# Fv variants against the double-stranded DNA deaminase immunity protein of Burkholderia cenocepacia

Target immunity protein: MYADDFDGEIEIDEVDSLVEFLSRRPAFDANNFVLTFEESGFPQLNIFAKNDIAVVYYMDIGENFVSKGNSASGGTEKFYENKLGGEVDLSKDCVVSKEQMIEAAKQFFATKQRPEQLTWSEL

Starting antibody Fv: VH: QITLKESGPTLVKPTQTLTLTCTVSGFPLILYDMNWIRQPPGKALEWLGVIYLFGSTYYNAAFMSRLTITKDNSKNQVVLTMNNMDPVDTATYYCAREKKLLRVSKFDYWGQGTLVTVSS VL: DIQMTQSPSSLSASVGDRVTITCKASQDIYSKLAWYQQKPGKAPKLLIYDASSRATGVPDRFSGSGYGTDFTFTISSLQPEDIATYFCQQAYDYPTTFGQGTKLEIK

Computed backbone of the complex, before any changes:
């Protein structure tokens, strides 16, 4: 599986390596991960992580989804798109736990399909 | 079929603001980083800045005080705004698509370019 | 900023010749180098990325090598359609920067 974060690209062949990779927070206590099996880059998981929270996107040509969290409070949570401080404000309604993100990524690694362990909103 | 097309004024007076629009088709704009690059006549390419998938930007420090890049994913448009134009800003302006994955920032698809002349 | 110095600035060669262009970075960029072809009045076209990987649809006669600061681009057997200017680009650090180009002409 091809993978990318703030520090660059690697190839991941084992679930333990995936879990270790997803724990990395190189800057701002944050990361942005891209996971895909295709050289085209799609379908992909695109994951914003900060401390113990995350927002997960499943992205494909013509088909885009974002995680739906348990909160309905409104407002935004700040994430980072790159190690240079590319700030992105994402809806708190999309925020899931780090544990939910890791389990979703493991399911994507196993099935190559949109993880069923998350509730999704279509974009 | 992937296409990128720059549009806007071809002649700008000194001190005016330049606005260029890059219209894309054949790929969803939300999935790619988009760059603006220019080429002054007979000179090397100069990178101006990038707008990332989710709308954050990073600008070349030489231009950051007068440069803004925005995008509208629903219109498939990326917009360059450059204030206080000077004759030295005369160049062909390109938009280019970049993939985040596969080792290096690479500009795999470019627009045809638009020549902007800055003169009185 | 990382400066990219390209050699030669122009060159003239015959069809079938081996052509070599070099690019030197002012600091270590590892393998983060791309090569582009630009024909007159056209946008650049990506040929080589990550120092040595050919982009999709690029003929085998185009190759790249190098690591660190010194990089080489080679056309193994020059064809008439290869008349262009060739640039290197470092993609290691912002701002991404380009060589001044090498204008290639057919004798």
């Amino acid at each position: 599986m091809y993978a990318d974060d703030f520090d660059g690209e690697i190839e991941i062949d084992e679930v333990d390596s995936l879990v270790e990779f997803l724990s990395r927070r190189p800057a701002f206590d944050a990361n942005n991960f891209v996971l895909t099996f295709e050289e085209s880059g799609f379908p992909q998981l695109n994951i914003f992580a900060k401390n113990d929270i995350a927002v997960v996107y499943y992205m494909d040509i013509g088909e885009n989804f974002v995680s739906k969290g348990n909160s309905a409070s409104g407002g935004t949570e700040k994430f980072y798109e790159n190690k240079l401080g590319g700030e992105v404000d994402l809806s708190k309604d999309c925020v899931v736990s780090k544990e939910q993100m890791i389990e979703a990524a493991k399911q994507f690694f196993a099935t190559k399909q949109r993880p069923e362990q998350l509730t999704w909103s279509e974009l | 079929q992937i296409t990128l097309k720059e549009s806007g004024p071809t002649l700008v007076k000194p001190t005016q603001t330049l606005t260029l629009t890059c219209t894309v088709s054949g790929f969803p704009l939300i999935l790619y980083d988009m760059n603006w690059i220019r080429q002054p006549p007979g000179k090397a390419l100069e990178w101006l800045g990038v707008i990332y998938l989710f709308g954050s930007t990073y600008y070349n420090a030489a231009f950051m005080s007068r440069l803004t890049i925005t995008k509208d994913n629903s219109k498939n448009q990326v917009v360059l705004t450059m204030n206080n134009m000077d004759p030295v800003d005369t160049a062909t302006y390109y938009c280019a698509r970049e993939k985040k994955l596969l080792r290096v920032s690479k500009f795999d698809y470019w627009g045809q370019g638009t020549l902007v002349t800055v003169s009185s | 900023d990382i400066q990219m110095t390209q050699s030669p600035s122009s060159l003239s060669a015959s069809v079938g010749d081996r052509v070599t262009i070099t690019c030197k970075a002012s600091q270590d960029i590892y393998s983060k180098l791309a090569w582009y072809q630009q024909k007159p009045g056209k946008a650049p076209k990506l040929l080589i990325y990550d120092a040595s990987s050919r982009a999709t649809g690029v003929p085998d006669r185009f190759s790249g090598s190098g690591y660190g600061t010194d990089f080489t681009f080679t056309i193994s057997s020059l064809q008439p359609e290869d008349i262009a200017t060739y640039f290197c680009q470092q993609a290691y650090d912002y701002p991404t920067t380009f060589g001044q180009g090498t204008k290639l002409e057919i004798k």

The site was a largely β-stranded surface edged by loops. In the starting complex, CDR-H2 met target F48, Y57, V88 and the stretch from E81 to G86. CDR-H1 lay against target F42, M59 and I61, while CDR-H3 reached target E9, V34, T36 and E39.

All structures and binding outcomes here came from computation, and none from experiment. Binder residues are marked HC (heavy chain) or LC (light chain) and numbered sequentially along each chain. The parent was the best design at each point.

## 1. HC Y52F

Relative to the starting Fv, HC Y52F was predicted to favor complex formation. This CDR-H2 tyrosine had rested against target E81 and N82. Phenylalanine kept both and added target L84, although HC L102 lost a backbone hydrogen bond to target E9. A ring without the hydroxyl probably suited the nearby leucine better. This design became the parent.

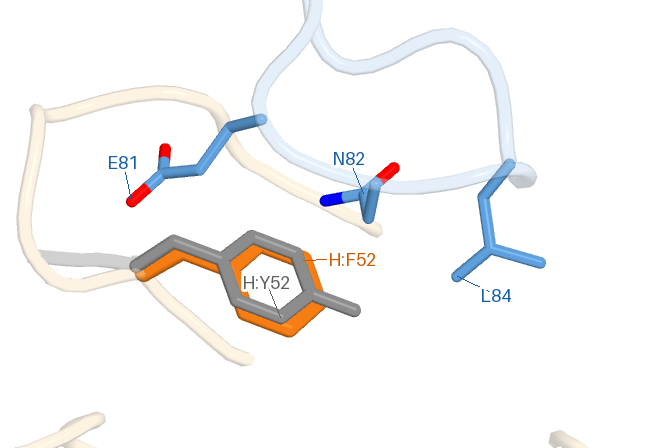
HC Y52F beside target E81, N82 and L84, with the old side chain gray, the new one orange and target residues blue. These views use one predicted model apiece and draw its polar contacts as dashes; only those that persist from model to model count as bonds in the text.

## 2. HC L101N and HC R103T

Under HC L101N and HC R103T, predicted affinity moved downward. In CDR-H3, the leucine had covered target V34 and T36, whereas asparagine left T36 and formed a backbone hydrogen bond to target D4. Threonine gave up the arginine's packing against target G8 and only grazed Y2 and E9. Poorer packing may have outweighed the new bond, but neither substitution was tested alone.

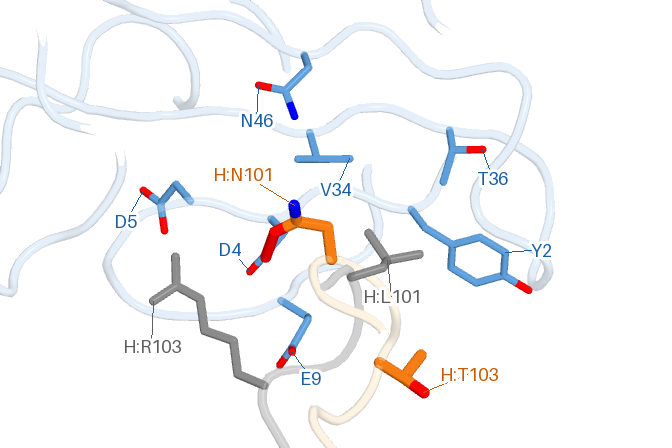
HC L101N and HC R103T with target Y2, D4, E9, V34 and T36.

## 3. HC Y32I and HC F52L

The computed binding outcome for HC Y32I with HC F52L, compared with the parent, was a loss. Isoleucine in CDR-H1 lacked even the tyrosine's faint contact with target S40 and F42. Leucine kept target E81 but no longer reached N82 or L84, and LC Y94 also left target L84. This suggested a preference for a ring at HC 52, though either substitution could have been responsible.

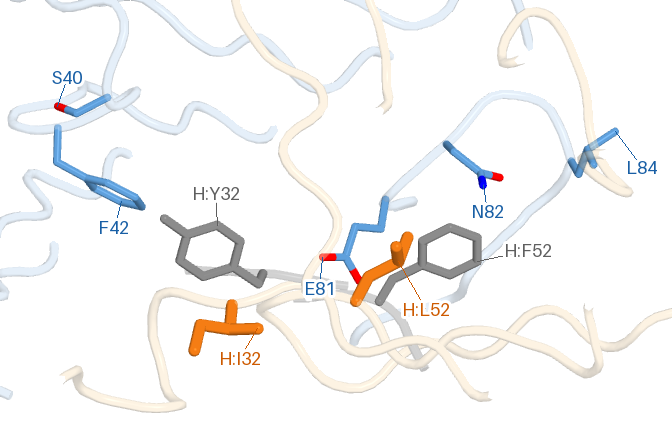
HC F52L and HC Y32I with target S40, F42, E81, N82 and L84.

## 4. HC F54L and HC K99R

Relative to the parent, HC F54L with HC K99R seemed to leave modelled complex formation unaffected. The CDR-H2 phenylalanine had occupied a mostly hydrophobic patch of target N46, F48, Y57, M59, E81 and V88. Leucine lost N46 and M59 but picked up target L90, so it apparently could serve much of the patch. In CDR-H3, arginine kept the hydrogen bond to the target E39 backbone but lost packing against S40. The parent was retained.

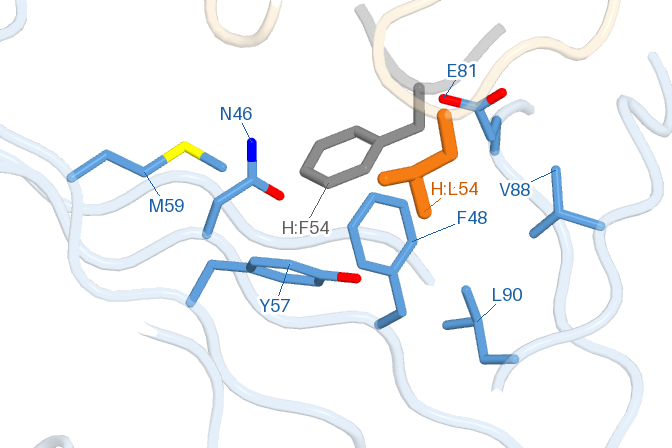
HC F54L among target N46, F48, Y57, M59, V88 and L90.

## 5. HC L101P

Under HC L101P, predicted affinity did not move appreciably. Proline exchanged the leucine's contacts with target V34 and T36 for Y2 and E39, and neighboring HC L102 reached target A3. CDR-H3 appeared able to settle against this surface in more than one way. The substitution was not kept.

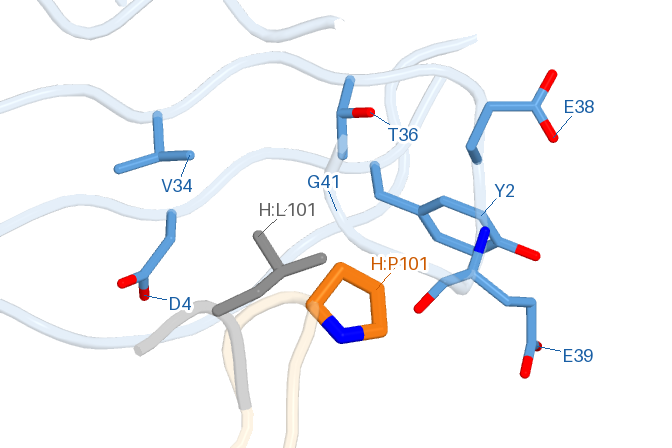
HC L101P with target Y2, V34, T36 and E39.

## 6. HC Y58I and LC Y94E

Against the parent, the predicted binding outcome for HC Y58I with LC Y94E was a large loss. Both tyrosines, in CDR-H2 and CDR-L3 respectively, had leaned on target L84. Isoleucine still met L84 and added target N82, but glutamate left L84 and merely brushed target K83. Placing a charge beside a hydrophobic contact was a plausible cause, although the two effects were not separated.

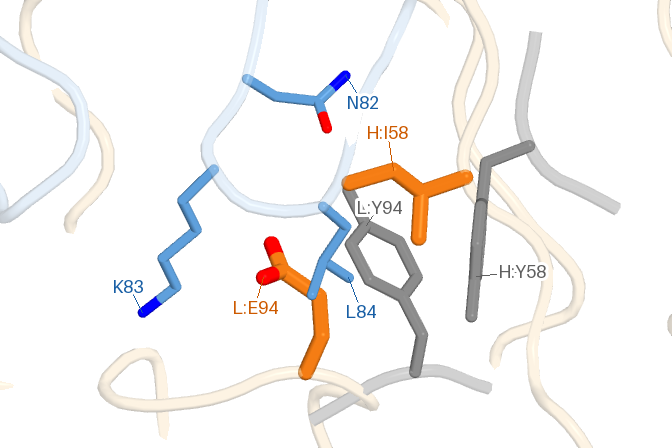
HC Y58I and LC Y94E near target N82, K83 and L84.

## 7. HC F54M and HC R103Y

Relative to the parent, HC F54M with HC R103Y was predicted to disfavor complex formation. Methionine stayed in the hydrophobic patch but lost target N46 and M59, while tyrosine traded target G8 for Y2 and E39. Leucine had shed the same patch contacts in design 4 without a net cost. The penalty may therefore have come from methionine's flexibility or from the CDR-H3 change.

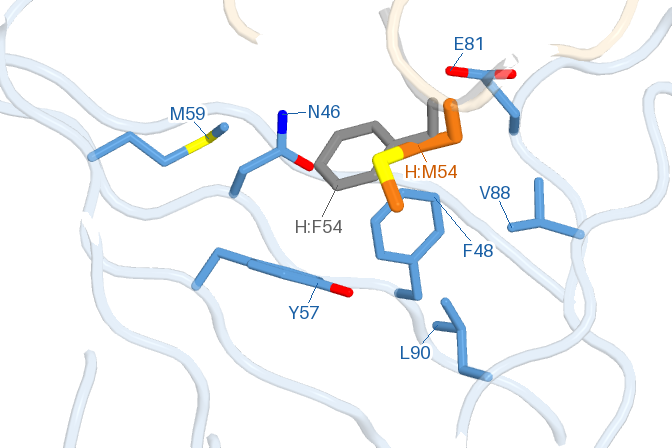
HC F54M among target N46, F48, Y57, M59, E81 and V88.

## 8. LC Y94M

Under LC Y94M, computed affinity held about level, and the parent stayed. Methionine only skimmed target L84, where the tyrosine had packed, while HC P28 and HC L31 gained contacts with target F42 and Q44, respectively. The ring thus seemed dispensable, hinting that the loss in design 6 arose from the glutamate, from HC Y58I or from their combination.

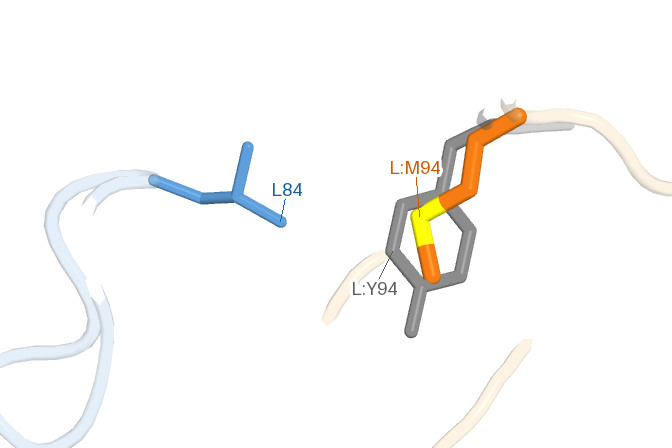
LC Y94M beside target L84.

## 9. HC F54Y

The predicted binding outcome for HC F54Y, with the parent as reference, was a large loss. Tyrosine retained most of the phenylalanine's contacts and added a hydrogen bond to target N46, but lost target M59. Burying a hydroxyl in this largely nonpolar patch probably cost more than the new bond returned, and the extra length may have crowded the fit.

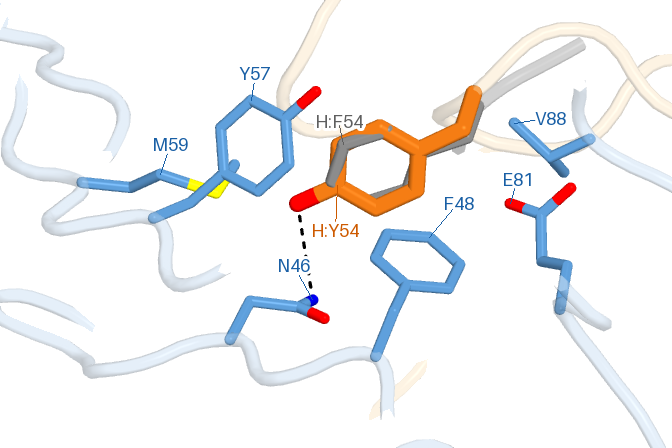
HC F54Y among target N46, F48, Y57, M59, E81 and V88.

## 10. HC K100N

Compared with the parent, HC K100N appeared to leave predicted complex formation unchanged. The CDR-H3 lysine had lain against target V34, whereas asparagine hydrogen-bonded to target Q44. HC L102 and HC R103 also gained backbone hydrogen bonds to target D4. These polar contacts apparently did no more than replace what was lost, and the parent was kept.

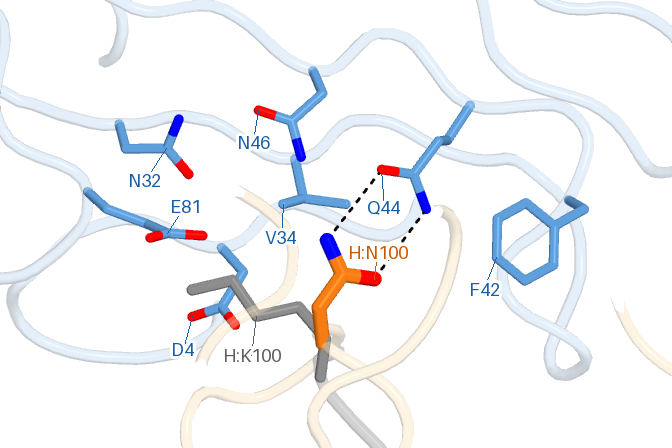
HC K100N with target D4, V34, F42, Q44 and N46.

## 11. HC Y32R and HC G55Y

Under HC Y32R and HC G55Y, modelled affinity fell. Arginine replaced a faint contact with a hydrogen bond to the target S40 backbone, and the new CDR-H2 tyrosine, like the glycine, hardly met target E81. The binding pose shifted, and HC F54 lost target N46 and M59. Bulk in place of glycine may have distorted the loop, but the arginine could also have contributed.

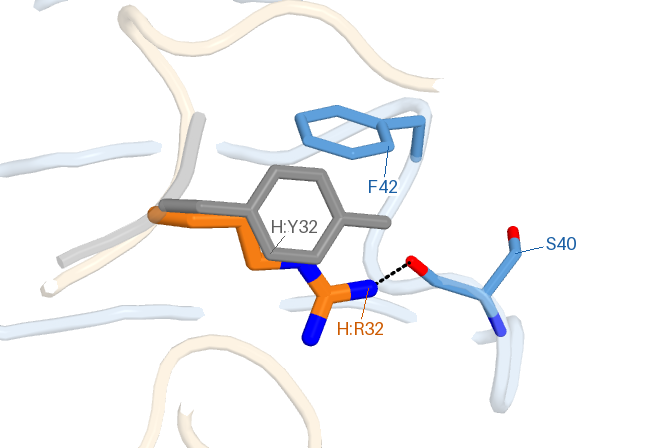
HC Y32R near target S40 and F42.

## 12. HC L53T

The computed binding outcome for HC L53T against the parent was a wash. Leucine and threonine both made a backbone hydrogen bond from CDR-H2 to target E81. A contact of that kind can survive a change of side chain, which probably explained the tolerance. Threonine was not carried forward.

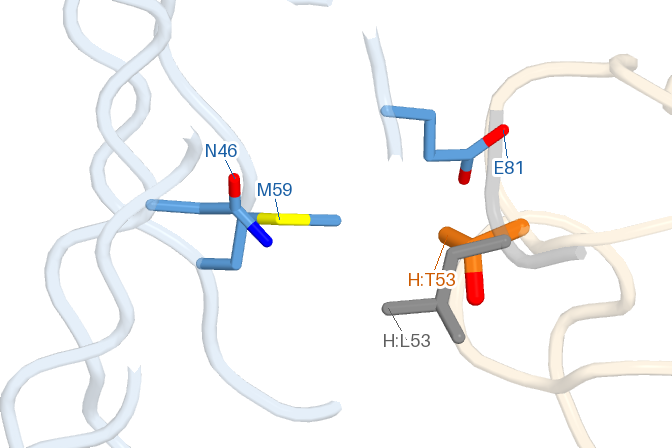
HC L53T with target N46, M59 and E81.

## 13. HC L53V and HC K100N

Relative to the parent, HC L53V with HC K100N was predicted to favor complex formation. Valine preserved the backbone bond to target E81, while asparagine replaced packing on target V34 with glancing contacts around D4, V34 and Q44. HC K100N alone had been neutral, which pointed to the valine or to the pairing. The contacts did not explain the gain. Both substitutions entered the new parent.

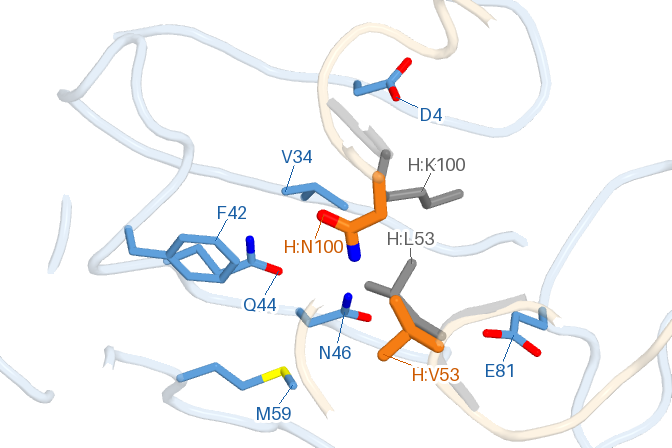
HC K100N and HC L53V with target D4, V34, Q44, M59 and E81.

## 14. HC N100S and HC V104N

Under HC N100S and HC V104N, predicted affinity stayed about where it was. Serine reduced the asparagine's loose contacts to a slight touch on target F42, and neither residue at HC 104 engaged the target steadily. These CDR-H3 side chains seemed to contribute little directly. Neither substitution was kept.

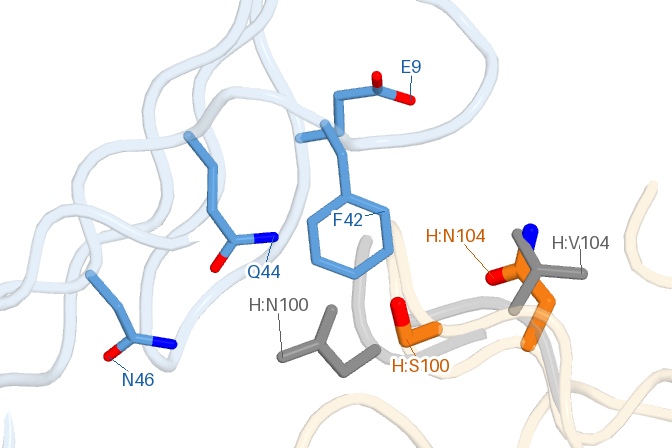
HC N100S and HC V104N with target E9, F42, Q44 and N46.

## 15. HC S56H

Compared with the parent, the predicted binding outcome for HC S56H was a large loss. The CDR-H2 serine had hydrogen-bonded to target E81 and N82, made a backbone bond to E81 and sat against target G86. The histidine variant could not be placed reliably, so its contacts were uncertain. An imidazole was probably too large for the space the serine occupied.

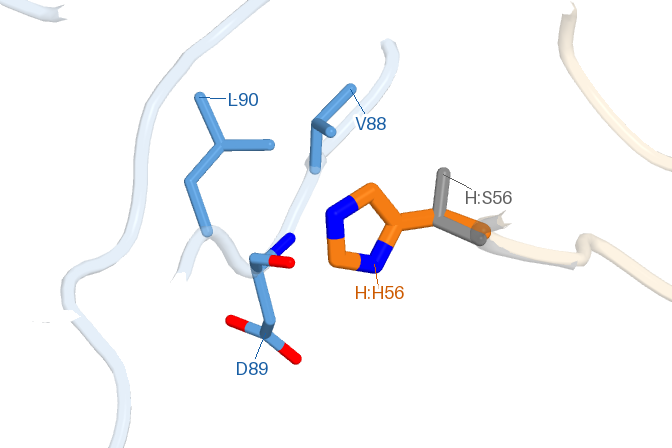
HC S56H, with the old binder laid onto the new pose, near target V88, D89 and L90.

## 16. LC S53T and LC A91L

Relative to the parent, LC S53T with LC A91L seemed to leave computed complex formation unaffected. These positions, in CDR-L2 and CDR-L3, had no lasting target contact before or after. Elsewhere, HC S56 lost its hydrogen bond to target N82 while CDR-H3 gained contacts with target E39 and S40, perhaps in compensation. The parent stood.

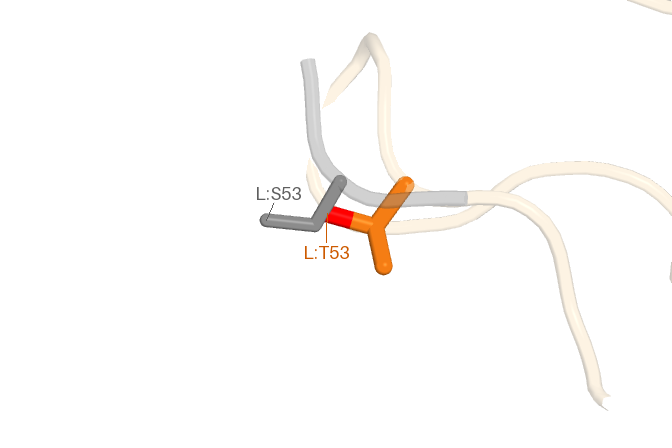
LC S53T, with no target residue close enough to be drawn.

## 17. HC I30M and HC D33L

Under HC I30M and HC D33L, both in CDR-H1, predicted affinity moved upward. Methionine packed against target N64, which isoleucine had only grazed. Leucine made no stable target contact, but it removed an aspartate that had sat near the similarly negative target E81. Better packing, relief of repulsion or both could have produced the gain. This design became the parent.

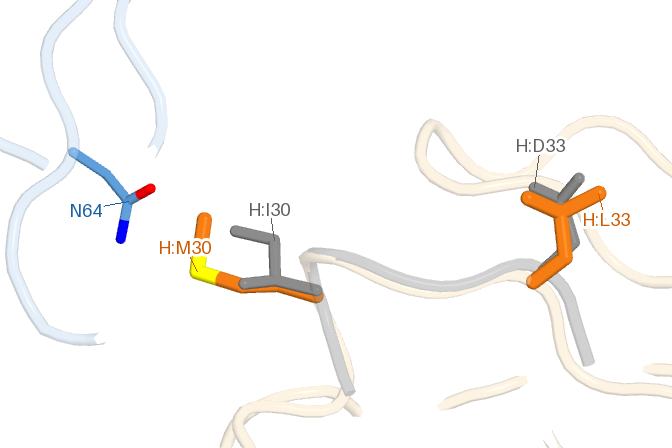
HC I30M and HC D33L with target N64.

## 18. LC A91L

The computed binding outcome for LC A91L against the new parent was probably a loss. Neither alanine nor leucine held a contact with the target. However, HC S56 lost its hydrogen bond to target N82, and target E9 lost HC L102 packing and a salt bridge from LC K32, while gaining a backbone bond from HC R103. Any penalty was likely indirect and dependent on context, since design 16 had tolerated this leucine. It was not kept.

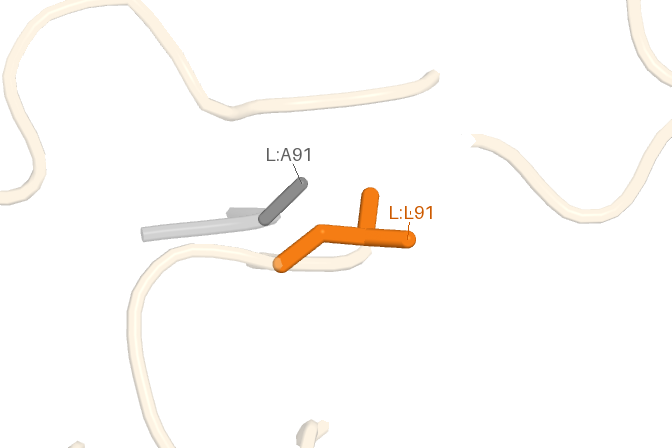
LC A91L, with no target residue near enough to be shown.

## The resulting Fv and the target's preferences

Design 17 was the best overall, and its predicted binding was far better than that of the start. It carried I30M, D33L, Y52F, L53V and K100N, all on the HC.

Final sequence: VH: QITLKESGPTLVKPTQTLTLTCTVSGFPLMLYLMNWIRQPPGKALEWLGVIFVFGSTYYNAAFMSRLTITKDNSKNQVVLTMNNMDPVDTATYYCAREKNLLRVSKFDYWGQGTLVTVSS VL: DIQMTQSPSSLSASVGDRVTITCKASQDIYSKLAWYQQKPGKAPKLLIYDASSRATGVPDRFSGSGYGTDFTFTISSLQPEDIATYFCQQAYDYPTTFGQGTKLEIK

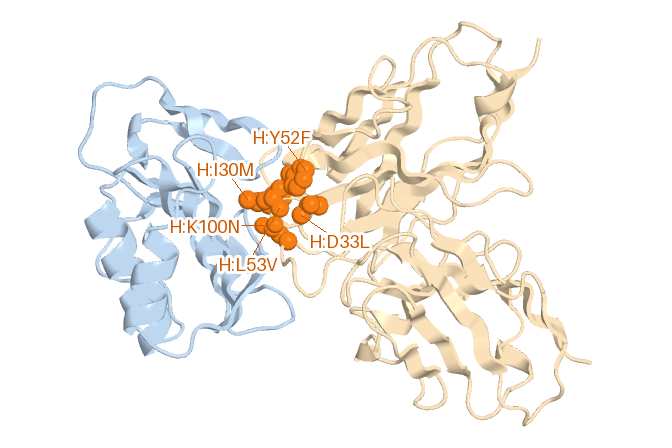
The whole final complex, with the target pale blue, the binder pale orange and side chains that differ from the start as orange spheres.

The predictions favored an interface centered on CDR-H2, with backbone hydrogen bonds from HC 53, 54 and 56 to target E81. At HC 54 they favored a nonpolar side chain against target F48, Y57 and V88: phenylalanine, with leucine tolerated in one paired design. Small, hydrogen-bonding serine suited HC 56. Phenylalanine suited HC 52, where it joined HC Y58 and LC Y94 around target L84, and valine at HC 53 was favored alongside HC N100.

Around this core, HC L31 and HC Y32 covered target F42, and the predictions preferred methionine at HC 30 together with uncharged leucine at HC 33. CDR-H3 spread across target Y2, D4, E9, T36 and E39 and accepted several side chains at HC 100, as well as proline at HC 101. LC K32 and LC Y49 supplied polar partners for target E9 and E39, respectively.

The predictions weighed most clearly against tyrosine at HC 54, histidine at HC 56, and HC Y58I combined with an acid at LC 94. Added hydrogen bonds often brought no benefit. Overall, they favored close nonpolar packing around an undisturbed CDR-H2, with no negative charge facing target E81.